Fitting an antibody to an acidic site on a GNAT acetyltransferase

A protein surface rich in carboxylates is awkward to cover, because charged groups give up their water reluctantly and a binder must offer something in return. This site, on a GNAT family N-acetyltransferase from Bacilli, mixes acidic side chains with tyrosines, aliphatic patches and a lysine. The binder was an antibody Fv with a heavy chain (HC) and a light chain (LC). All structures and binding outcomes here were computed, not measured.

Target sequence: MELIVKETSDLTNLELVKIFEARVKVFVVEQSCAYQEIDEYDTEAKHVILKDGEIIVAYTRIIEDQSKISFGRVLVTKNYRGKKYGQQILRETIKQINDNSDKTRIYISAQEYLEKFYSSFGFEKVSEMYLEDNIPHIDMVLNIKR

Starting antibody: VH: QVQLQESGPGLVKPSETLSLTCTVSGFSIRSGIHHWVRQAPGKGLEWLGVIAHFGPTKYNTPFTSRLTISVDTSKNQFSLKLSSVTAADTAVYYCARVWLNFDHHWGQGTLVTVSS VL: EIVLTQSPDFQSVTPKEKVTITCRASQSVITALHWYQQKPDQSPKLLIKHASTLESGIPSRFSGSGSGTDFTLTINSLEAEDAATYYCQQTNSYPYTFGQGTKLEIK

Predicted starting complex, target first:
């Protein structure tokens, strides 16, 4: 297993294609949800990638602004599910943020059914449920750095 | 701190082009989604359009033939041009920025008067 | 285009009372409905996002509810500083639209 952390500008064209292929396969094809999955935030994102050889195993996208930092696009590819790689990529993502950002809070828009998963990392629910692309979501926050 | 500041002429003659710039400080204009909104004196808010630095623009229907929104990443600015103005285009013009679901910022607004 | 109709257009209210403002959409906006407060000569200020989520720093006396086409902003114990014009906004589909506004005055 190899962990790769790169900003968009540091990825090769092939690396970008493979990331977008994995995301579209999970979030559009597998979920049967037609929406603009590749968006404007991809142009200056940080990509956290767990690979087995050339195969993407798990992935997250970190987006940072002046006052806030977030991550999303959390995925584990189909053949690697049920093996704790979701927990691993989440730990690595939080570590990357803690080590490389001055922010003290991480904001996420989580699918509601994953509330317990994110809570196990210390995320707390801070909104009522809302629908995004007809999928239930909640906002959650993790406080880091004391 | 994150700030948005509208600038441009406060007076524009009828039939000419209204041109405004929103200067963004405290973050890169390459992130977030950038909007223009206006408010005629004593009236409600009217959404004009939106741009992301790489994405297509979207304009409110009445403005599709007259409105251009653009980005200048080297100056950290986005701009509005409204052609063929009339007195009906007199308004306070606001720029705004949205970052994901978590950050919303508005400029202070600038009054533009269309008059001979 | 989705038309948002607010009610009432104007209301004069006594401090400490409960105030309710409604917004009706001509088509479903699901929960992509937001509430803004605007005081004279100021920029709009976001109060509530996604129908019911209170924006950070907004007092807890403000709340929102609704989904689909019918939405409500509630101020549970009105304070003098709440005198303002209130707008709903939908972001479910382009073009984004605002309601016509509700002006709130203190008696």
């Amino acid at each position: 297993m190899e962990l790769i952390v790169k900003e968009t500008s540091d990825l090769t064209n092939l690396e970008l294609v493979k990331i977008f292929e994995a995301r579209v396969k999970v979030f559009v094809v597998e979920q049967s949800c037609a929406y603009q999955e590749i968006d404007e935030y991809d142009t200056e994102a940080k990509h956290v990638i767990l690979k087995d050889g050339e195969i993407i195993v798990a992935y997250t996208r970190i987006i940072e602004d002046q006052s806030k930092i977030s991550f999303g696009r959390v995925l584990v590819t189909k053949n690697y599910r049920g093996k704790k790689y979701g927990q691993q990529i989440l730990r690595e993502t939080i570590k990357q943020i803690n080590d490389n950002s001055d922010k003290t809070r991480i904001y996420i828009s989580a699918q509601e059914y994953l509330e317990k998963f994110y809570s196990s990392f210390g995320f707390e629910k801070v909104s009522e449920m809302y629908l995004e692309d007809n999928i239930p979501h909640i906002d959650m926050v993790l406080n880091i750095k004391r | 701190q994150v700030q948005l500041q509208e600038s441009g002429p406060g007076l524009v003659k009828p039939s000419e082009t209204l041109s405004l710039t929103c200067t963004v400080s405290g973050f890169s204009i390459r992130s977030g989604i950038h909007h223009w909104v206006r408010q005629a004196p004593g009236k409600g808010l009217e959404w004009l359009g939106v741009i992301a630095h790489f994405g297509p623009t979207k304009y409110n229907t009445p403005f599709t033939s007259r409105l251009t929104i653009s980005v200048d990443t080297s100056k950290n600015q986005f701009s509005l041009k409204l052609s063929s103005v009339t007195a009906a285009d007199t308004a306070v013009y606001y720029c705004a920025r949205v970052w994901l679901n978590f950050d919303h910022h508005w400029g202070q607004g600038t009054l533009v008067t269309v008059s001979s | 285009e989705i038309v948002l109709t607010q009610s009432p257009d104007f209301q004069s209210v006594t401090p400490k009372e409960k105030v309710t403002i409604t917004c009706r959409a001509s088509q479903s906006v699901i929960t992509a409905l937001h509430w803004y407060q605007q005081k004279p000569d100021q920029s709009p200020k976001l109060l509530i996002k996604h129908a019911s989520t209170l924006e950070s720093g907004i007092p807890s006396r403000f709340s929102g509810s609704g989904s689909g086409t019918d939405f409500t902003l509630t101020i549970n114990s009105l304070e003098a500083e709440d005198a303002a014009t209130y707008y709903c906004q939908q972001t479910n589909s382009y073009p984004y639209t605002f309601g016509q506004g509700t002006k709130l005055e203190i008696k």

Numbering runs sequentially along each chain and follows no antibody scheme. Antibody residues carry HC or LC, and residues without a prefix belong to the target. Each mutant was compared with the parent sequence, meaning the best design up to that point.

The first mutant, HC N101Y, scored far below the parent sequence. HC Asn101, in CDR-H3, had made a hydrogen bond to the target's Tyr130, and with tyrosine there the model found no reliable binding arrangement. The bulky ring probably could not fit where the small amide had.

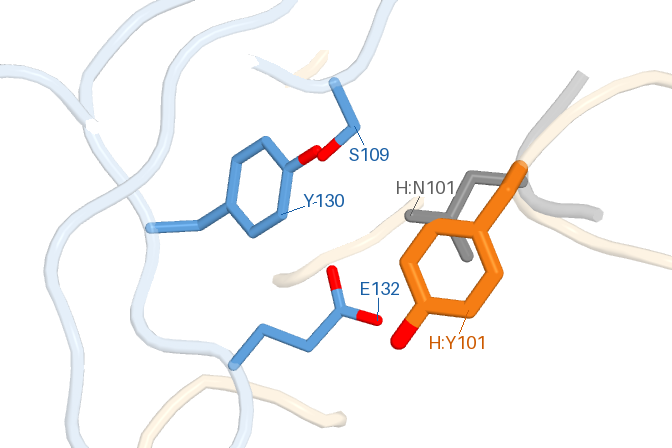
HC N101Y overlaid on the parent's pose near Ser109, Tyr130 and Glu132, with the old side chain gray, the new one orange and target residues blue. Each close-up shows one of several predicted models, with close polar atoms joined by dashes; the text follows the consensus of the predictions, so the two can differ.

HC F54E + HC N101L also ranked far worse, leaving the complex uncertain. Leucine could not supply the hydrogen bond to Tyr130, while glutamate put a negative charge where HC Phe54 had rested against Asp39, Glu40 and Thr43. Either change could have been responsible.

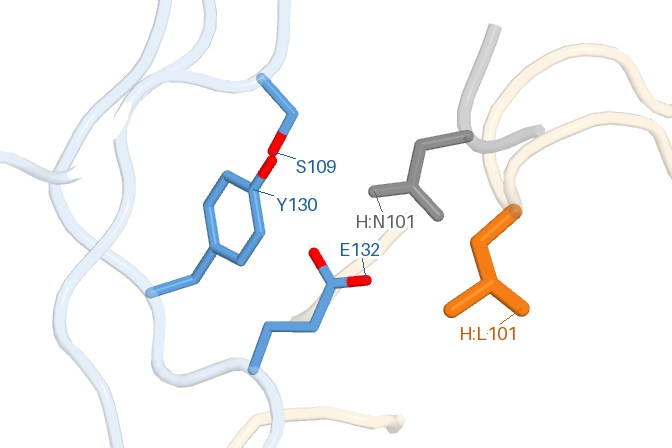
HC N101L overlaid on the parent's pose, with target Ser109, Tyr130 and Glu132.

HC F102L brought a large predicted loss. HC Phe102 had nestled among Lys68, Tyr107, Ile108, Ser109 and Asp139, its backbone hydrogen-bonded to Lys68. The mutant could not be placed with confidence, suggesting that leucine's hydrophobicity did not make up for losing a broad, flat ring.

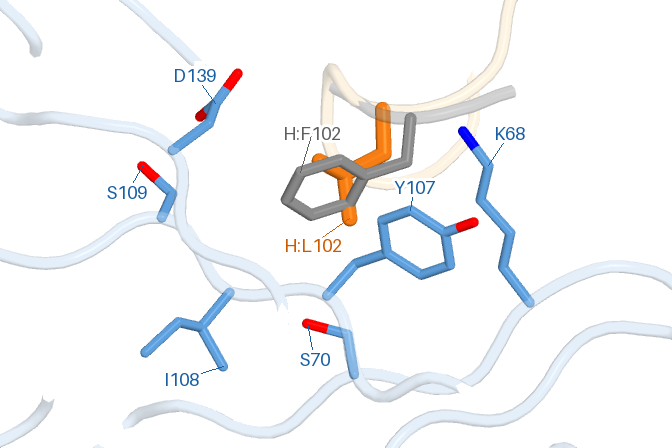
HC F102L among target Lys68, Ser70, Tyr107, Ile108, Ser109 and Asp139.

With HC F27Y + HC F102G, the antibody was far less likely to bind, by the model. One mutation added a hydroxyl to the CDR-H1 ring beside Asp65, and the other removed the HC Phe102 side chain entirely. No dependable structure emerged. The previous mutant made glycine the likelier culprit, though the effects were not separated.

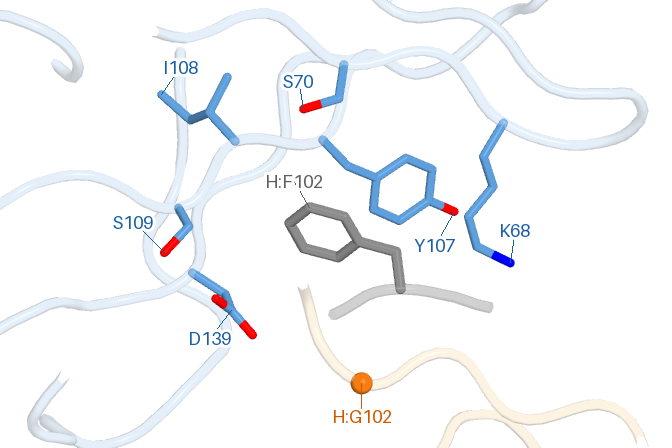
HC F102G overlaid on the parent's pose, near target Lys68, Tyr107 and Asp139.

HC I33E scored above the parent sequence and was carried forward. HC Ile33 in CDR-H1 had leaned on Glu40, whereas the glutamate only grazed Glu40 and Tyr41, and HC Ala52 also eased away from Glu40. These contacts did not explain the gain, particularly with one acid placed near another.

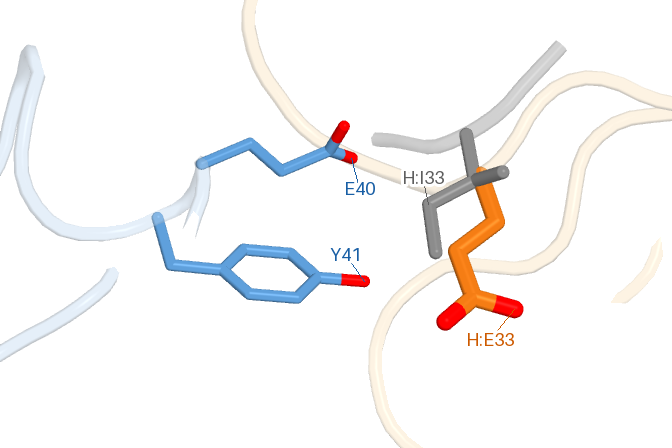
HC I33E beside target Glu40 and Tyr41.

HC F54L ranked about level with the parent sequence, which stayed in place. The CDR-H2 phenylalanine had by now covered Ile38, Asp39, Glu40 and Thr43. Leucine kept only Glu40 and Thr43, while HC Ala52 regained its contact with Glu40. The ring's extra reach appeared dispensable.

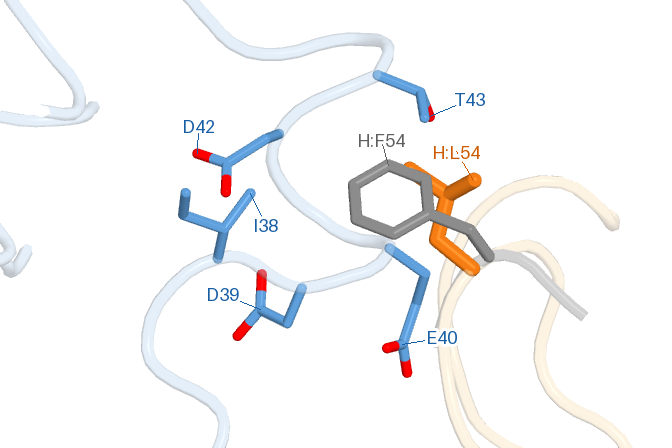
HC F54L with target Ile38, Asp39, Glu40, Asp42 and Thr43.

For HC D103A, the predicted loss was large. HC Asp103 in CDR-H3 had sat close to the like-charged Asp65, but it also formed a hydrogen bond with Ser67 and a salt bridge with Lys68. The alanine mutant had no convincing fit, so those partnerships seemed to outweigh any repulsion.

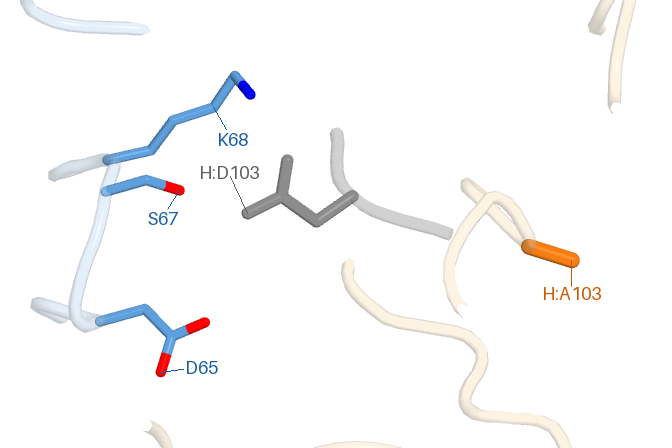
HC D103A overlaid on the parent's pose, with target Asp65, Ser67 and Lys68.

HC F27R + LC T31G scored far below the parent sequence. HC Phe27 had only brushed Asp65, while LC Thr31 in CDR-L1 lay against Tyr130 and hydrogen-bonded to the Leu131 backbone. Arginine might seem suited to an acidic neighbor, but glycine had no side chain to replace the threonine's. Without a trustworthy structure, the blame could not be divided.

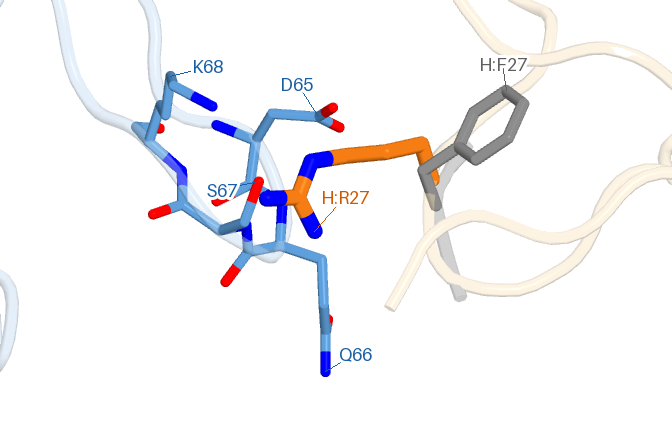
HC F27R overlaid on the parent's pose, beside target Asp65, Gln66, Ser67 and Lys68.

HC A52R + LC I30L ranked better, and both mutations joined the parent sequence. HC Ala52 in CDR-H2 had scarcely reached Glu40, but arginine packed against it. Its positive charge plausibly suited this acidic helix, although no salt bridge was seen. LC Leu30 met Leu131 just as isoleucine had, and neither mutation was tested alone.

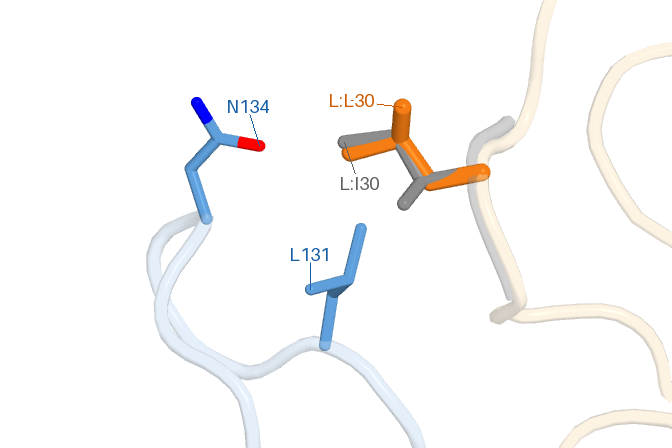
LC I30L next to target Leu131 and Asn134.

HC G26S + HC F54L gave a predicted gain and became the parent sequence. Where glycine had hardly met Asp65 and Gln66, HC Ser26 settled against Gln66, and neighboring HC Phe27 picked up that residue too. HC Leu54 kept Glu40 and Thr43 but gave up Asp39. The earlier neutral result for HC F54L pointed toward the serine, though it came from a different parent.

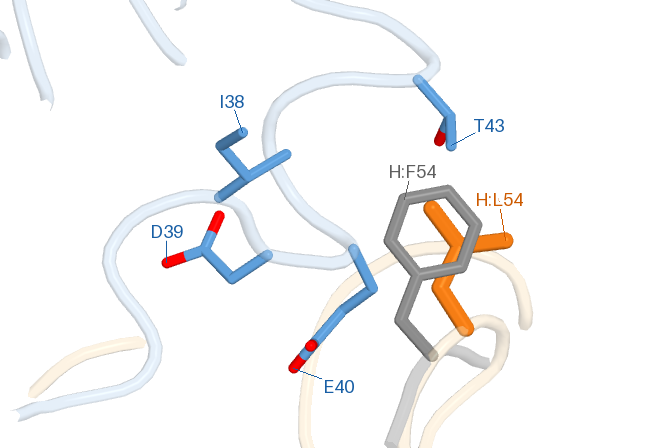
HC F54L alongside target Ile38, Asp39, Glu40 and Thr43.

HC R52P + LC T31S was much less likely to bind, by the model. Proline all but lost the arginine's contact with Glu40. LC Ser31 kept the hydrogen bond to the Leu131 backbone and touched both Tyr130 and Leu131, and HC Ser26 gained a hydrogen bond to Gln66. Suspicion therefore fell on the proline, which can also strain a backbone, but the pairing left this unproven.

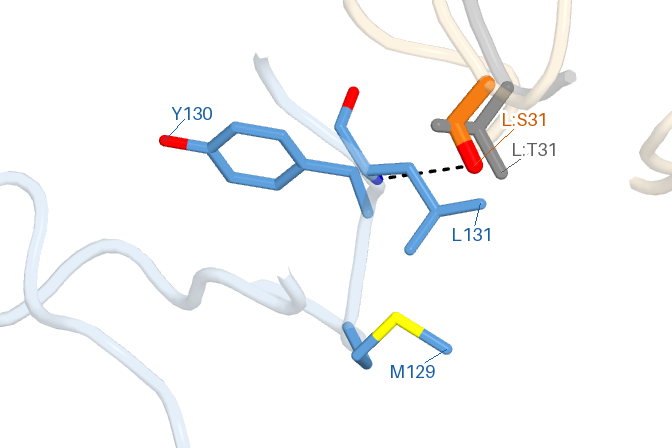
LC T31S with target Met129, Tyr130 and Leu131.

HC F27T + LC T31I ranked worse. HC Thr27 traded the ring's packing against Asp65 and Gln66 for a hydrogen bond to Asp65. LC Ile31 spread across Glu128, Met129 and Tyr130 but could not bond to the Leu131 backbone. Elsewhere, HC Val2 reached Gln66 and HC Asp103 lost its packing against Lys68. The new contacts apparently did not repay the old ones.

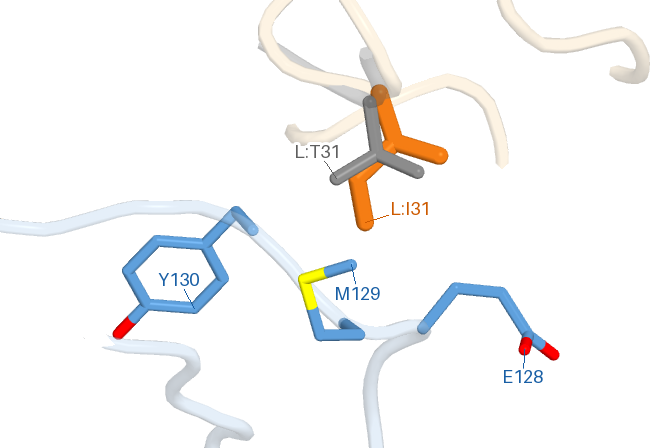
LC T31I, with the parent overlaid on the mutant's pose, near target Glu128, Met129 and Tyr130.

HC H53L + HC F102L scored about the same as the parent sequence and was not kept. HC His53 had only skirted Glu40 and Thr43, whereas leucine pressed against Thr43, and HC Leu54 shifted from Thr43 to Asp39. HC Leu102 retained the backbone bond to Lys68 but packed only against Tyr107. HC Trp99 also lost Ile69, and HC Asn101 its bond to Tyr130. A gain in one loop may have balanced a loss in the other.

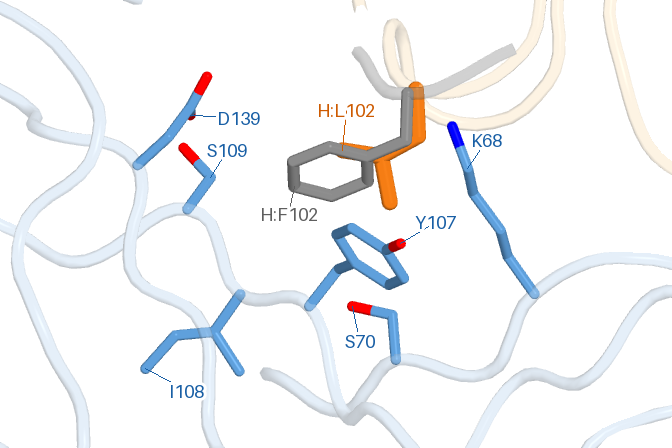
HC F102L surrounded by target Lys68, Ser70, Tyr107, Ile108, Ser109 and Asp139.

HC F27I + LC S52N produced a predicted loss. HC Ile27 held on to Asp65, but both it and HC Ser26 lost Gln66. In CDR-L2, LC Asn52 made fuller contact with Glu128 than serine had. Letting go of Gln66 may have cost more than this added, though neither mutation was isolated.

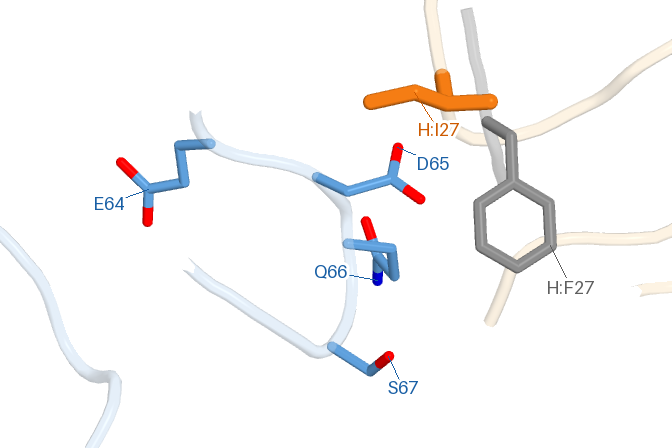
HC F27I beside target Glu64, Asp65, Gln66 and Ser67.

HC F102D + LC L30I ranked far worse, and the model could not settle on a complex. The light chain mutation restored an isoleucine that had previously sat comfortably against Leu131. Aspartate was the more probable cause, since it replaced a well-packed ring with a negative charge near Asp139.

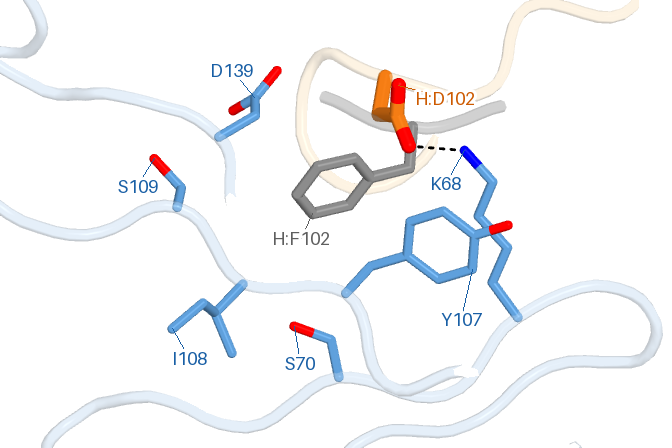
HC F102D near target Lys68, Tyr107, Ser109 and Asp139.

HC F102L, made alone on the updated parent sequence, scored below it. Leucine again kept the backbone bond to Lys68 while its packing shrank to Tyr107, and the links from HC Trp99 to Ile69 and HC Asn101 to Tyr130 disappeared. The ring thus seemed to support its neighbors as well. This result also implied that HC H53L had offset the loss when the two were paired.

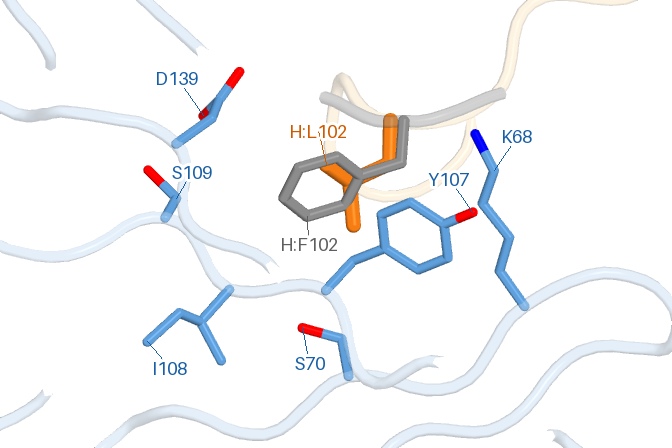
HC F102L with target Lys68, Ser70, Tyr107, Ile108, Ser109 and Asp139.

LC T31V left the antibody less likely to bind, by the model. Valine has nearly the shape of threonine, with a methyl in place of the hydroxyl. It stayed against Tyr130 but lost the hydrogen bond to the Leu131 backbone, the simplest explanation for the drop. Farther away, HC Ser26 gained a hydrogen bond to Gln66 and HC Asp103 stopped packing against Lys68.

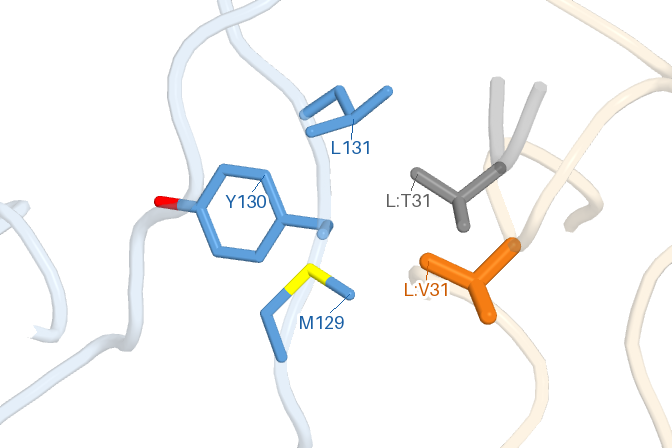
LC T31V beside target Met129, Tyr130 and Leu131.

The best design overall carried HC G26S + HC I33E + HC A52R + HC F54L + LC I30L. It ranked far better than the starting antibody, and its interface was predicted with confidence.

Final antibody: VH: QVQLQESGPGLVKPSETLSLTCTVSSFSIRSGEHHWVRQAPGKGLEWLGVIRHLGPTKYNTPFTSRLTISVDTSKNQFSLKLSSVTAADTAVYYCARVWLNFDHHWGQGTLVTVSS VL: EIVLTQSPDFQSVTPKEKVTITCRASQSVLTALHWYQQKPDQSPKLLIKHASTLESGIPSRFSGSGSGTDFTLTINSLEAEDAATYYCQQTNSYPYTFGQGTKLEIK

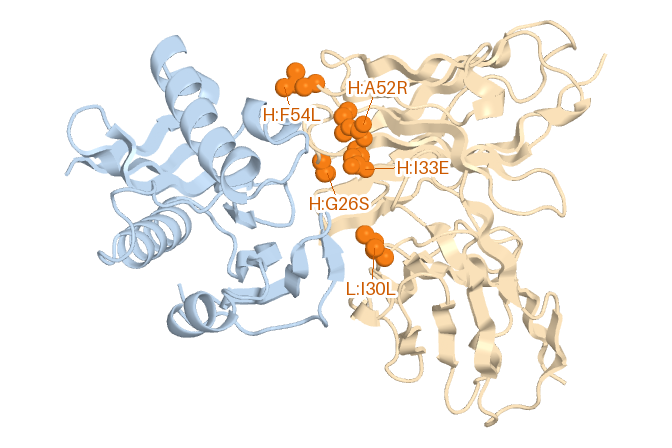
The whole final complex, with the target pale blue, the antibody pale orange and side chains that differ from the start as orange spheres.

For this target, the predictions favored an interface built around CDR-H3: an aromatic HC Phe102 against the strand from Tyr107 to Ser109, a small polar HC Asn101 bonded to Tyr130, and an acidic HC Asp103 paired with Ser67 and Lys68. HC Trp99 and HC Leu100 covered Tyr41, while HC Arg97 and HC Arg30 formed salt bridges with Asp65 and Glu44, respectively, although these positions were never varied.

Around that core, the model preferred a hydroxyl at LC position 31 for the Leu131 backbone, with an aliphatic residue beside it at LC position 30. Paired mutations gave more tentative support to HC Ser26 and HC Phe27 against Gln66, and to HC Arg52 against Glu40. HC position 54 accepted leucine or phenylalanine, and glutamate outranked isoleucine at HC position 33 for no evident reason. The predictions argued against shrinking or charging HC Phe102, replacing hydrogen-bonding side chains with greasy ones, and probably putting proline at HC position 52. Even on this acidic surface, they favored keeping an antibody carboxylate that had a lysine to pair with.